Biochemist: What is the target, and where does the antibody sit on it?

Structural biologist: It is outer membrane protein W from Flavobacteriaceae. The modelled site spans several strands and a loop, mixing charged and hydrophobic side chains. Every structure and effect here is computed, with no experiment to confirm it.

Biochemist: The target sequence is: MKKIILTVAAVFAISFVNAQEGSDNQGFAKGDLYMSGSVGINSTKMGDIKSDGYTFSPGVGYFVTENIALEGSISLTKQTVGVEVEGETFDIESTGLAFAVGGKYFFTPADKFSFFAGLGVGYGVNEIGEGEETVDLKTFSVALAPGVNYFFNSHFAAQASIGVLGYSSSKFDFEGAEAMNTFNLSLDLTNVNFSLIYKF

The starting Fv is: VH: QVQLVQSGAEVKKPGASVKVSCKASGYPITYSPQEWVRQAPRQGLEWMGEIFILNDDIRLNQKFKDRVTMTRDTSTSTVYMELSSLRSEDTAVYYCARAKGYSGLDYWGQGTLVTVSS VL: DIVMTQTPLSLSVTPGQPASISCRSSQSLLDSDGHTYLYWYLHKPGQPPQLLIYEVSNRFSGVPDRFSGSGSGTDFTLKISRVEAEDVGVYYCMQAAKAPFTFGGGTKVEIK

In silico complex, binder last:
Amino acid sequence: MKKIILTVAAVFAISFVNAQEGSDNQGFAKGDLYMSGSVGINSTKMGDIKSDGYTFSPGVGYFVTENIALEGSISLTKQTVGVEVEGETFDIESTGLAFAVGGKYFFTPADKFSFFAGLGVGYGVNEIGEGEETVDLKTFSVALAPGVNYFFNSHFAAQASIGVLGYSSSKFDFEGAEAMNTFNLSLDLTNVNFSLIYKF
Amino acid sequence: QVQLVQSGAEVKKPGASVKVSCKASGYPITYSPQEWVRQAPRQGLEWMGEIFILNDDIRLNQKFKDRVTMTRDTSTSTVYMELSSLRSEDTAVYYCARAKGYSGLDYWGQGTLVTVSS
Amino acid sequence: DIVMTQTPLSLSVTPGQPASISCRSSQSLLDSDGHTYLYWYLHKPGQPPQLLIYEVSNRFSGVPDRFSGSGSGTDFTLKISRVEAEDVGVYYCMQAAKAPFTFGGGTKVEIK
């Protein structure tokens, strides 16, 4: 199953590379400013906690060199949180807000198509509970995500990326809480992101 | 209003077990840690451990790790602490309390006297 | 385990006079998250303990303003500006920076 999904993504990316156009306006350059809107579907497990949901992330980016863009984004998340306690499972909805900053290294930024490697850090808060009785879960994360960028014209591009290395540390917001840490080094087919880019 | 009501006093022999209940009202117990603290005669307060129901996280004072079991029943809003292999030194008043955010143990049960005598 | 040391062990105070209780921890209670996990409780005769001060200096809801907390790192103080009859009991500091959470030995406050 996982091999098939990855193969399809790779074939799609390779097919677009072969349709290259030589337009100077269909690519990135130093000093370019862009905005993004992305969606993600995620599934996370931390001990006996499972979280499934979706994320919407508006953002902005700026090329500080010919190859490197710095990005900032805000993520809005809605998730179902499952917790197993003594053989019982509880399904609770949560909503979250996160901020992320990072950078992308584009291998061929000036071209219509480019591979990139993204590295980012994020911090977010999820509110979990019933009515006014809630608890916050604070999460710090670091992720490395390779991806592809493809320009449709001089202003619009699409991006797709997948997490391959990640660290997260989550902590419930109460006295003496201990962090729950997760480290991942593999292609994470549950952490695939798609973005629409508008270059100014 | 938040209230914690504990089970009544108990007299036990050495080697027995005791299970103290703590029924919460005025809030769902899932989203706040529930703490257990005891006080032996002429002694200070001693933290025994906590249970956080949302993620089934139980943390125990290592002093009691082999003898304390903490459980819960969310349908009745009740947490339990069971202390096994009782000794005369376990004679104490046992309290449950709620922890909330960073404001400490803000509501306490009335206490349960456990007397261990031969 | 973090050791909490309270002084004095007891106080006899004339009503209306101030009282001061010291608490020292064996290591800093400032955690990497920026919180300082030091709390004060009052255990009155015939009642369960009650929260007075959280995070060093914040009064819990309903606690009179004659109670104040101060300190940092490893040294902390609870002050009662004018002791009243209802303030009689045993005062405990507590740390929640690292499990097991630990209490000071207590300071008994009596009216002279």

Numbering is sequential along each chain. H: and L: mark the heavy and light chains, and target residues have no prefix. For the first round, how would you classify H:Y27D?

Structural biologist: Strongly affinity-reducing, by prediction. H:Tyr27 in CDR-H1 rests against Glu133. Aspartate may be repelled there, but the variant has no reliable pose to check.

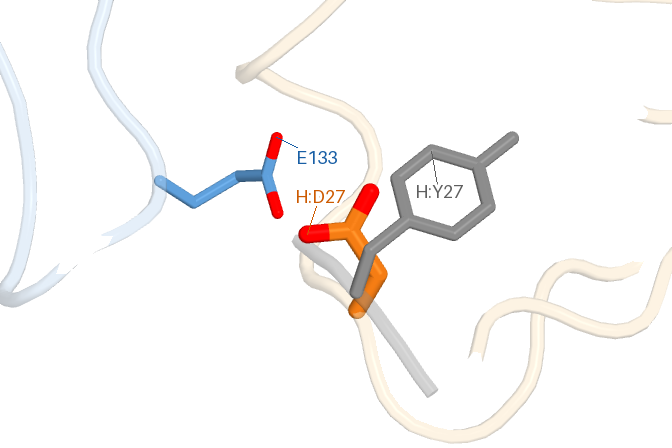
H:Y27D overlaid on the earlier pose near Glu133, with the old side chain gray, the new one orange and target residues blue. Dashes in these pictures mark polar contacts in a single prediction; the discussion ignores those that don't recur across predictions.

Biochemist: Suppose H:F52W is introduced. What happens to binding?

Structural biologist: It is predicted to weaken sharply. H:Phe52 in CDR-H2 lies against a hydrophobic patch of Val135, Phe172 and Phe174. Tryptophan may be too bulky, though its placement is uncertain.

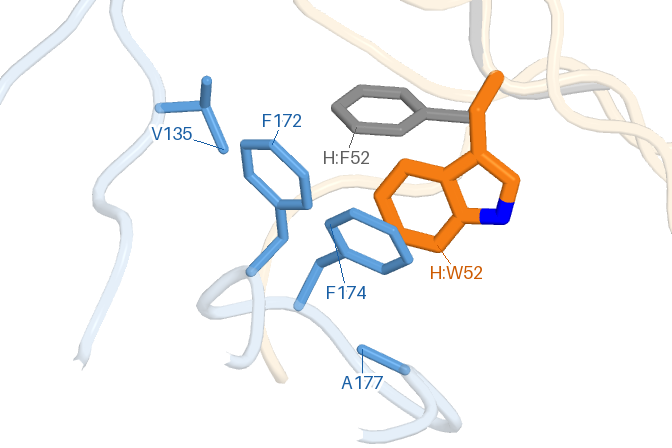
H:F52W overlaid on the earlier pose, with Val135, Phe172, Phe174 and Ala177.

Biochemist: Gain, loss or no change from H:G101Q?

Structural biologist: A large predicted loss. H:Gly101 in CDR-H3 hydrogen-bonds to Glu175, backbone to backbone. The variant cannot be placed confidently; perhaps that close approach leaves no room for glutamine.

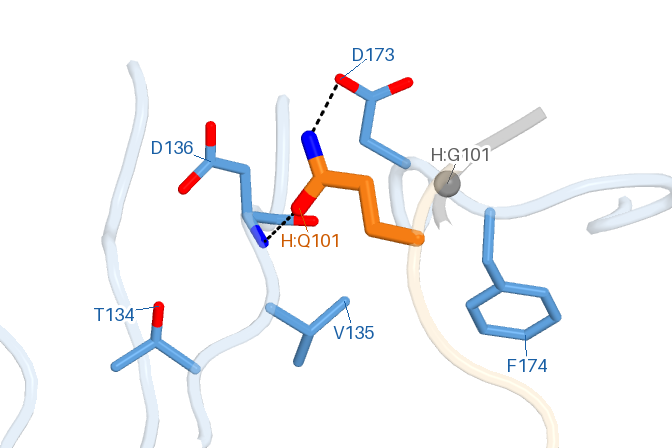
H:G101Q with Thr134, Val135, Asp136, Asp173 and Phe174.

Biochemist: H:L105F would impair recognition. True?

Structural biologist: Not true; predicted recognition improves, making this the best design so far, on which the next edit builds. Both side chains at this CDR-H3 position merely graze Glu175, so the contacts don't explain the gain.

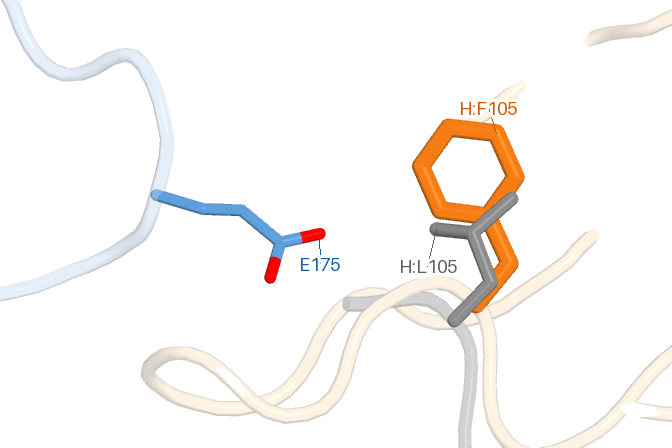
H:L105F with Glu175.

Biochemist: How would you classify H:F52M?

Structural biologist: As strongly affinity-reducing in the model, with no dependable pose. Methionine is hydrophobic but flexible, and may fit Val135, Phe172 and Phe174 less well than a flat phenyl ring.

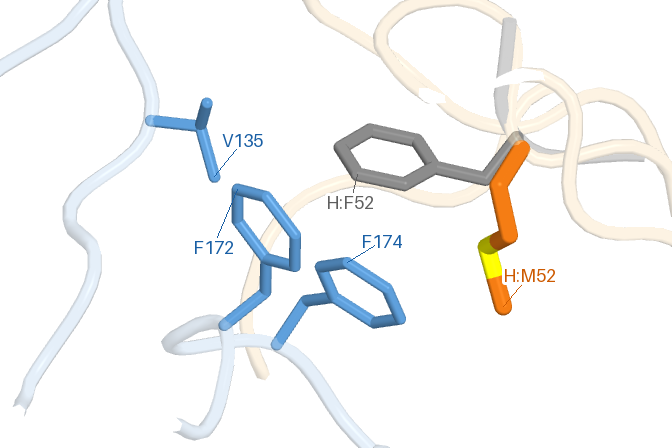
H:F52M overlaid on the earlier pose, with Val135, Phe172 and Phe174.

Biochemist: What would H:Y31N do to binding?

Structural biologist: It is expected to weaken greatly. H:Tyr31 in CDR-H1 touches Ile92, Ile128, Gly129, Glu130, Glu133 and Val135, and hydrogen-bonds to Glu130. Asparagine is probably too small to cover that surface, though its pose is unresolved.

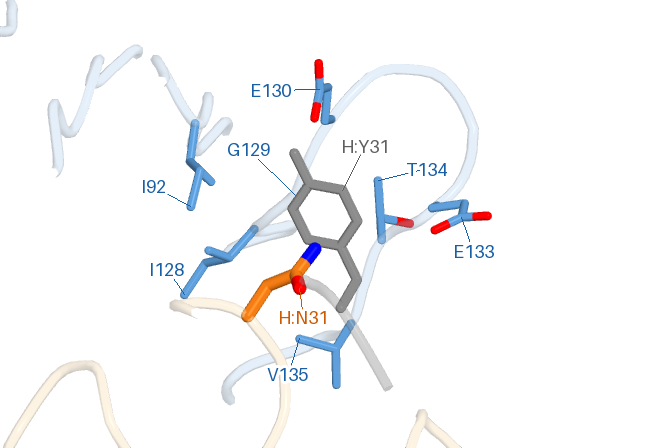
H:Y31N with Ile92, Ile128, Glu130 and Val135.

Biochemist: Gain, loss or no change from H:Y31H?

Structural biologist: A large computed loss, again without a trustworthy pose. Histidine keeps a ring, but may lack tyrosine's reach toward Glu130 and its hydrophobic face.

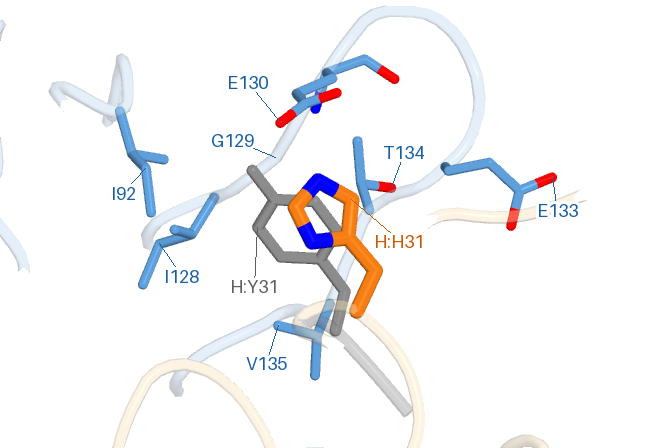
H:Y31H overlaid on the earlier pose, with Ile128, Glu130 and Val135.

Biochemist: Is it true that H:Y31I would impair recognition?

Structural biologist: True, predicted recognition suffers, though less severely. Isoleucine contacts Glu133, Thr134 and Val135 but gives up Ile92 and Ile128 through Glu130, hydrogen bond included. H:Phe52 leaves Val135, and salt bridges break between H:Arg59 and Glu178 and between L:Asp33 and Lys171. New contacts, H:Arg59 against Gly176 and H:Lys100 to the Glu132 backbone, apparently don't compensate.

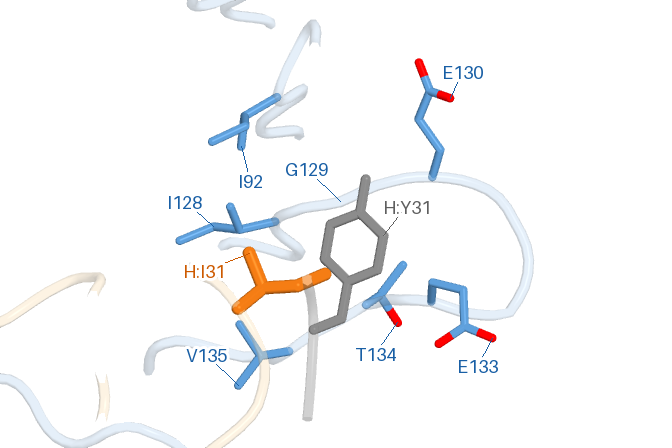
H:Y31I with Ile128, Glu130, Glu133, Thr134 and Val135.

Biochemist: Is H:F52I affinity-enhancing, affinity-reducing or neutral?

Structural biologist: Severely affinity-reducing, as modelled, and no convincing pose emerges. A branched aliphatic side chain presumably cannot reproduce the ring's fit against Val135, Phe172 and Phe174.

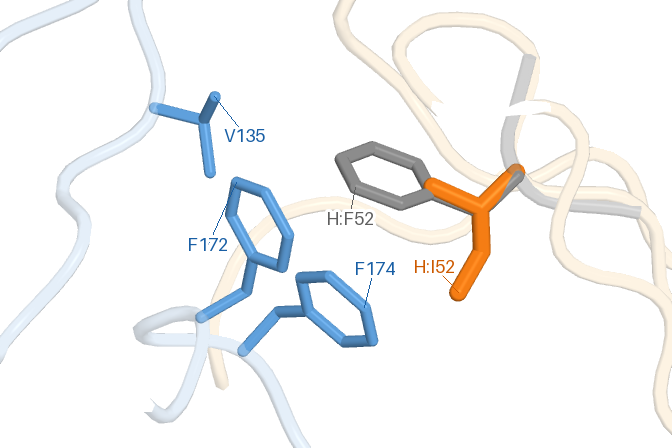
H:F52I overlaid on the earlier pose, with Val135, Phe172 and Phe174.

Biochemist: Suppose H:P28N goes in. What happens?

Structural biologist: Predicted binding improves, and the edit is kept. H:Pro28 in CDR-H1 leans on Glu133; H:Asn28 does too, and adds a backbone hydrogen bond to it. Proline lacks a backbone NH, so supplying one may be what helps, even though H:Lys100 loses a salt bridge with Glu133.

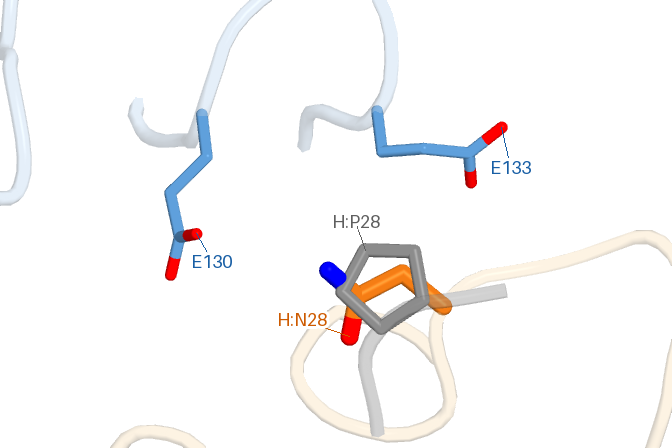
H:P28N with Glu130 and Glu133.

Biochemist: Gain, loss or no change from the reversal H:F105L?

Structural biologist: Essentially no predicted change. Either residue only brushes Glu175. H:Phe105 stays, although its earlier advantage isn't evident with H:Asn28 present.

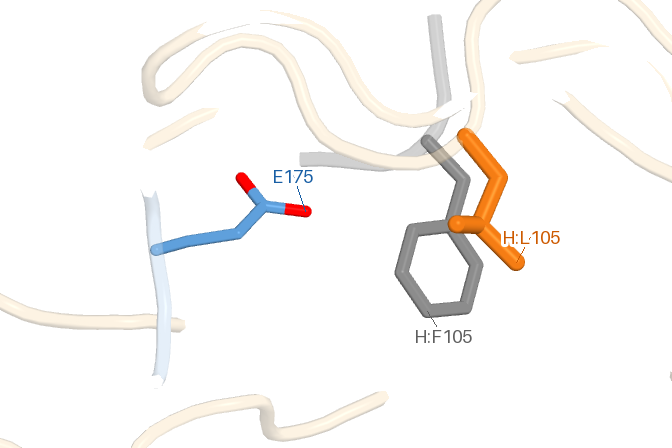
H:F105L with Glu175.

Biochemist: H:R59L would impair recognition. True?

Structural biologist: True, according to the prediction. H:Arg59 in CDR-H2 forms a salt bridge with Glu178 and hydrogen-bonds to the Gly176 backbone. Leucine's side chain can do neither and hardly reaches them. L:Asp31 also loses its salt bridge with Lys171.

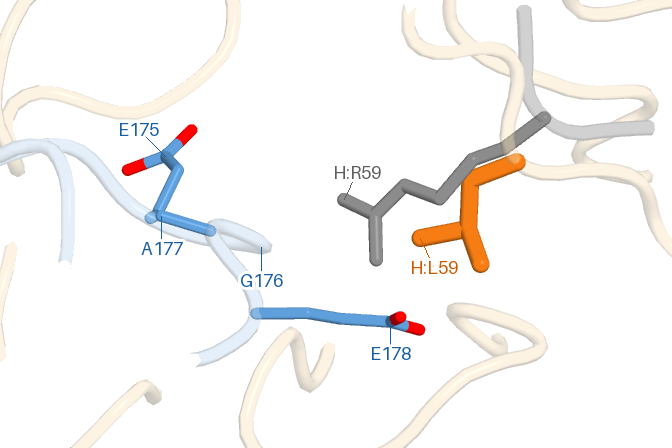
H:R59L with Glu175, Gly176, Ala177 and Glu178.

Biochemist: How would you classify H:G104R?

Structural biologist: Affinity-reducing, as computed. H:Gly104 in CDR-H3 hydrogen-bonds to Glu175 through its backbone. Arginine lies against that glutamate, pairs with its charge and bonds to its backbone. However, L:Phe101 leaves Gly176 and the L:Asp31 bridge to Lys171 breaks, suggesting that the added bulk displaces the light chain.

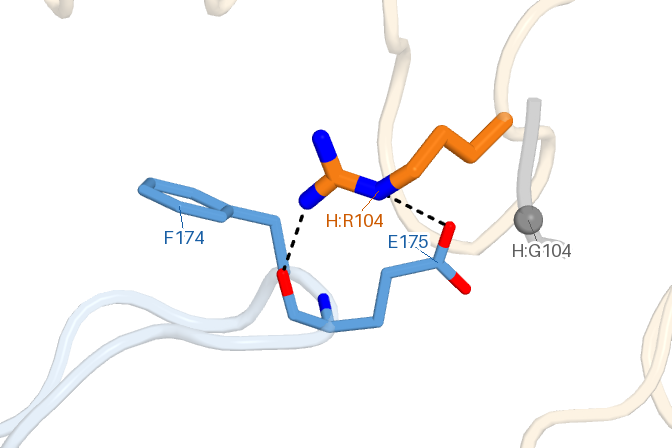
H:G104R with Phe174 and Glu175.

Biochemist: What would happen with L:Y37L?

Structural biologist: Binding is expected to improve, giving a new best design so far. Leucine at this CDR-L1 position keeps tyrosine's contact with Glu175. Nearby, L:Ser32 gains a hydrogen bond to Lys171, and L:Asp33 gains a salt bridge with Lys138 while approaching the like-charged Asp173. The smaller side chain may let the antibody loop settle closer.

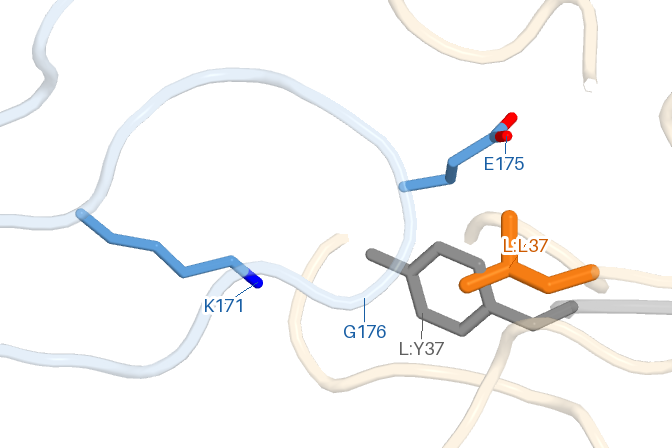
L:Y37L with Lys171, Glu175 and Gly176.

Biochemist: Gain, loss or no change from H:F52W on this background?

Structural biologist: A large predicted loss. Tryptophan still meets Val135, Phe172 and Phe174, but H:Tyr31 loses its Glu130 hydrogen bond and its Thr134 contact. The larger ring seems to fit at that tyrosine's expense.

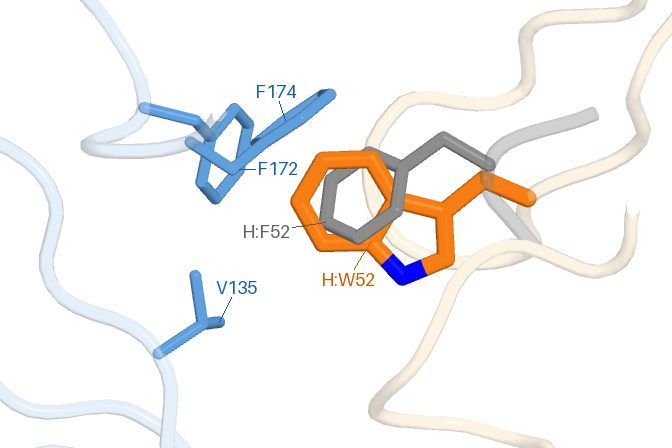
H:F52W with Val135, Phe172 and Phe174.

Biochemist: Which design is best overall?

Structural biologist: H:P28N+H:L105F+L:Y37L, predicted to bind far better than the start, with moderate confidence in its interface. Its sequence is: VH: QVQLVQSGAEVKKPGASVKVSCKASGYNITYSPQEWVRQAPRQGLEWMGEIFILNDDIRLNQKFKDRVTMTRDTSTSTVYMELSSLRSEDTAVYYCARAKGYSGFDYWGQGTLVTVSS VL: DIVMTQTPLSLSVTPGQPASISCRSSQSLLDSDGHTLLYWYLHKPGQPPQLLIYEVSNRFSGVPDRFSGSGSGTDFTLKISRVEAEDVGVYYCMQAAKAPFTFGGGTKVEIK

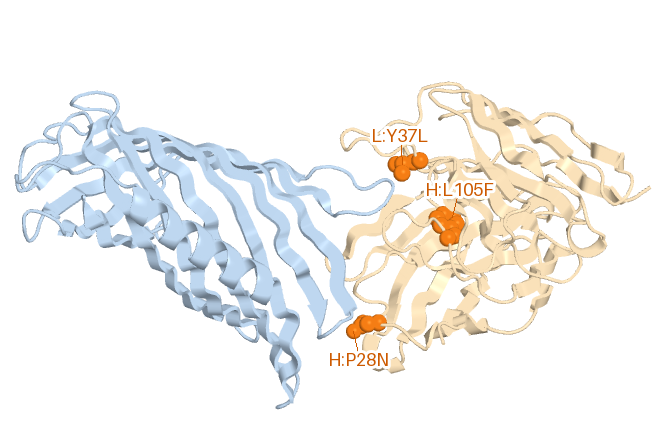
The final complex, with the target pale blue, the binder pale orange and the side chains changed from the start as orange spheres.

Biochemist: So what does this target want from a binder?

Structural biologist: The predictions favor two particular aromatics: H:Tyr31, spanning the surface around Ile128 and Val135 while bonding to Glu130, and H:Phe52, against Val135, Phe172 and Phe174. Every replacement tried at either position fares worse. Near Glu133 they favor H:Tyr27 and a hydrogen-bonding backbone at H:Asn28.

Along the acidic loop, they favor compact H:Gly101 and H:Gly104, whose backbones engage Glu175, and positive H:Arg59 opposite Glu178. The smaller hydrophobic L:Leu37 suits Glu175 while its polar neighbors reach Lys138 and Lys171. The case for H:Phe105 is less clear.

They argue against aspartate in place of H:Tyr27, resizing either aromatic anchor, and putting long side chains on those glycines, even when that adds a salt bridge.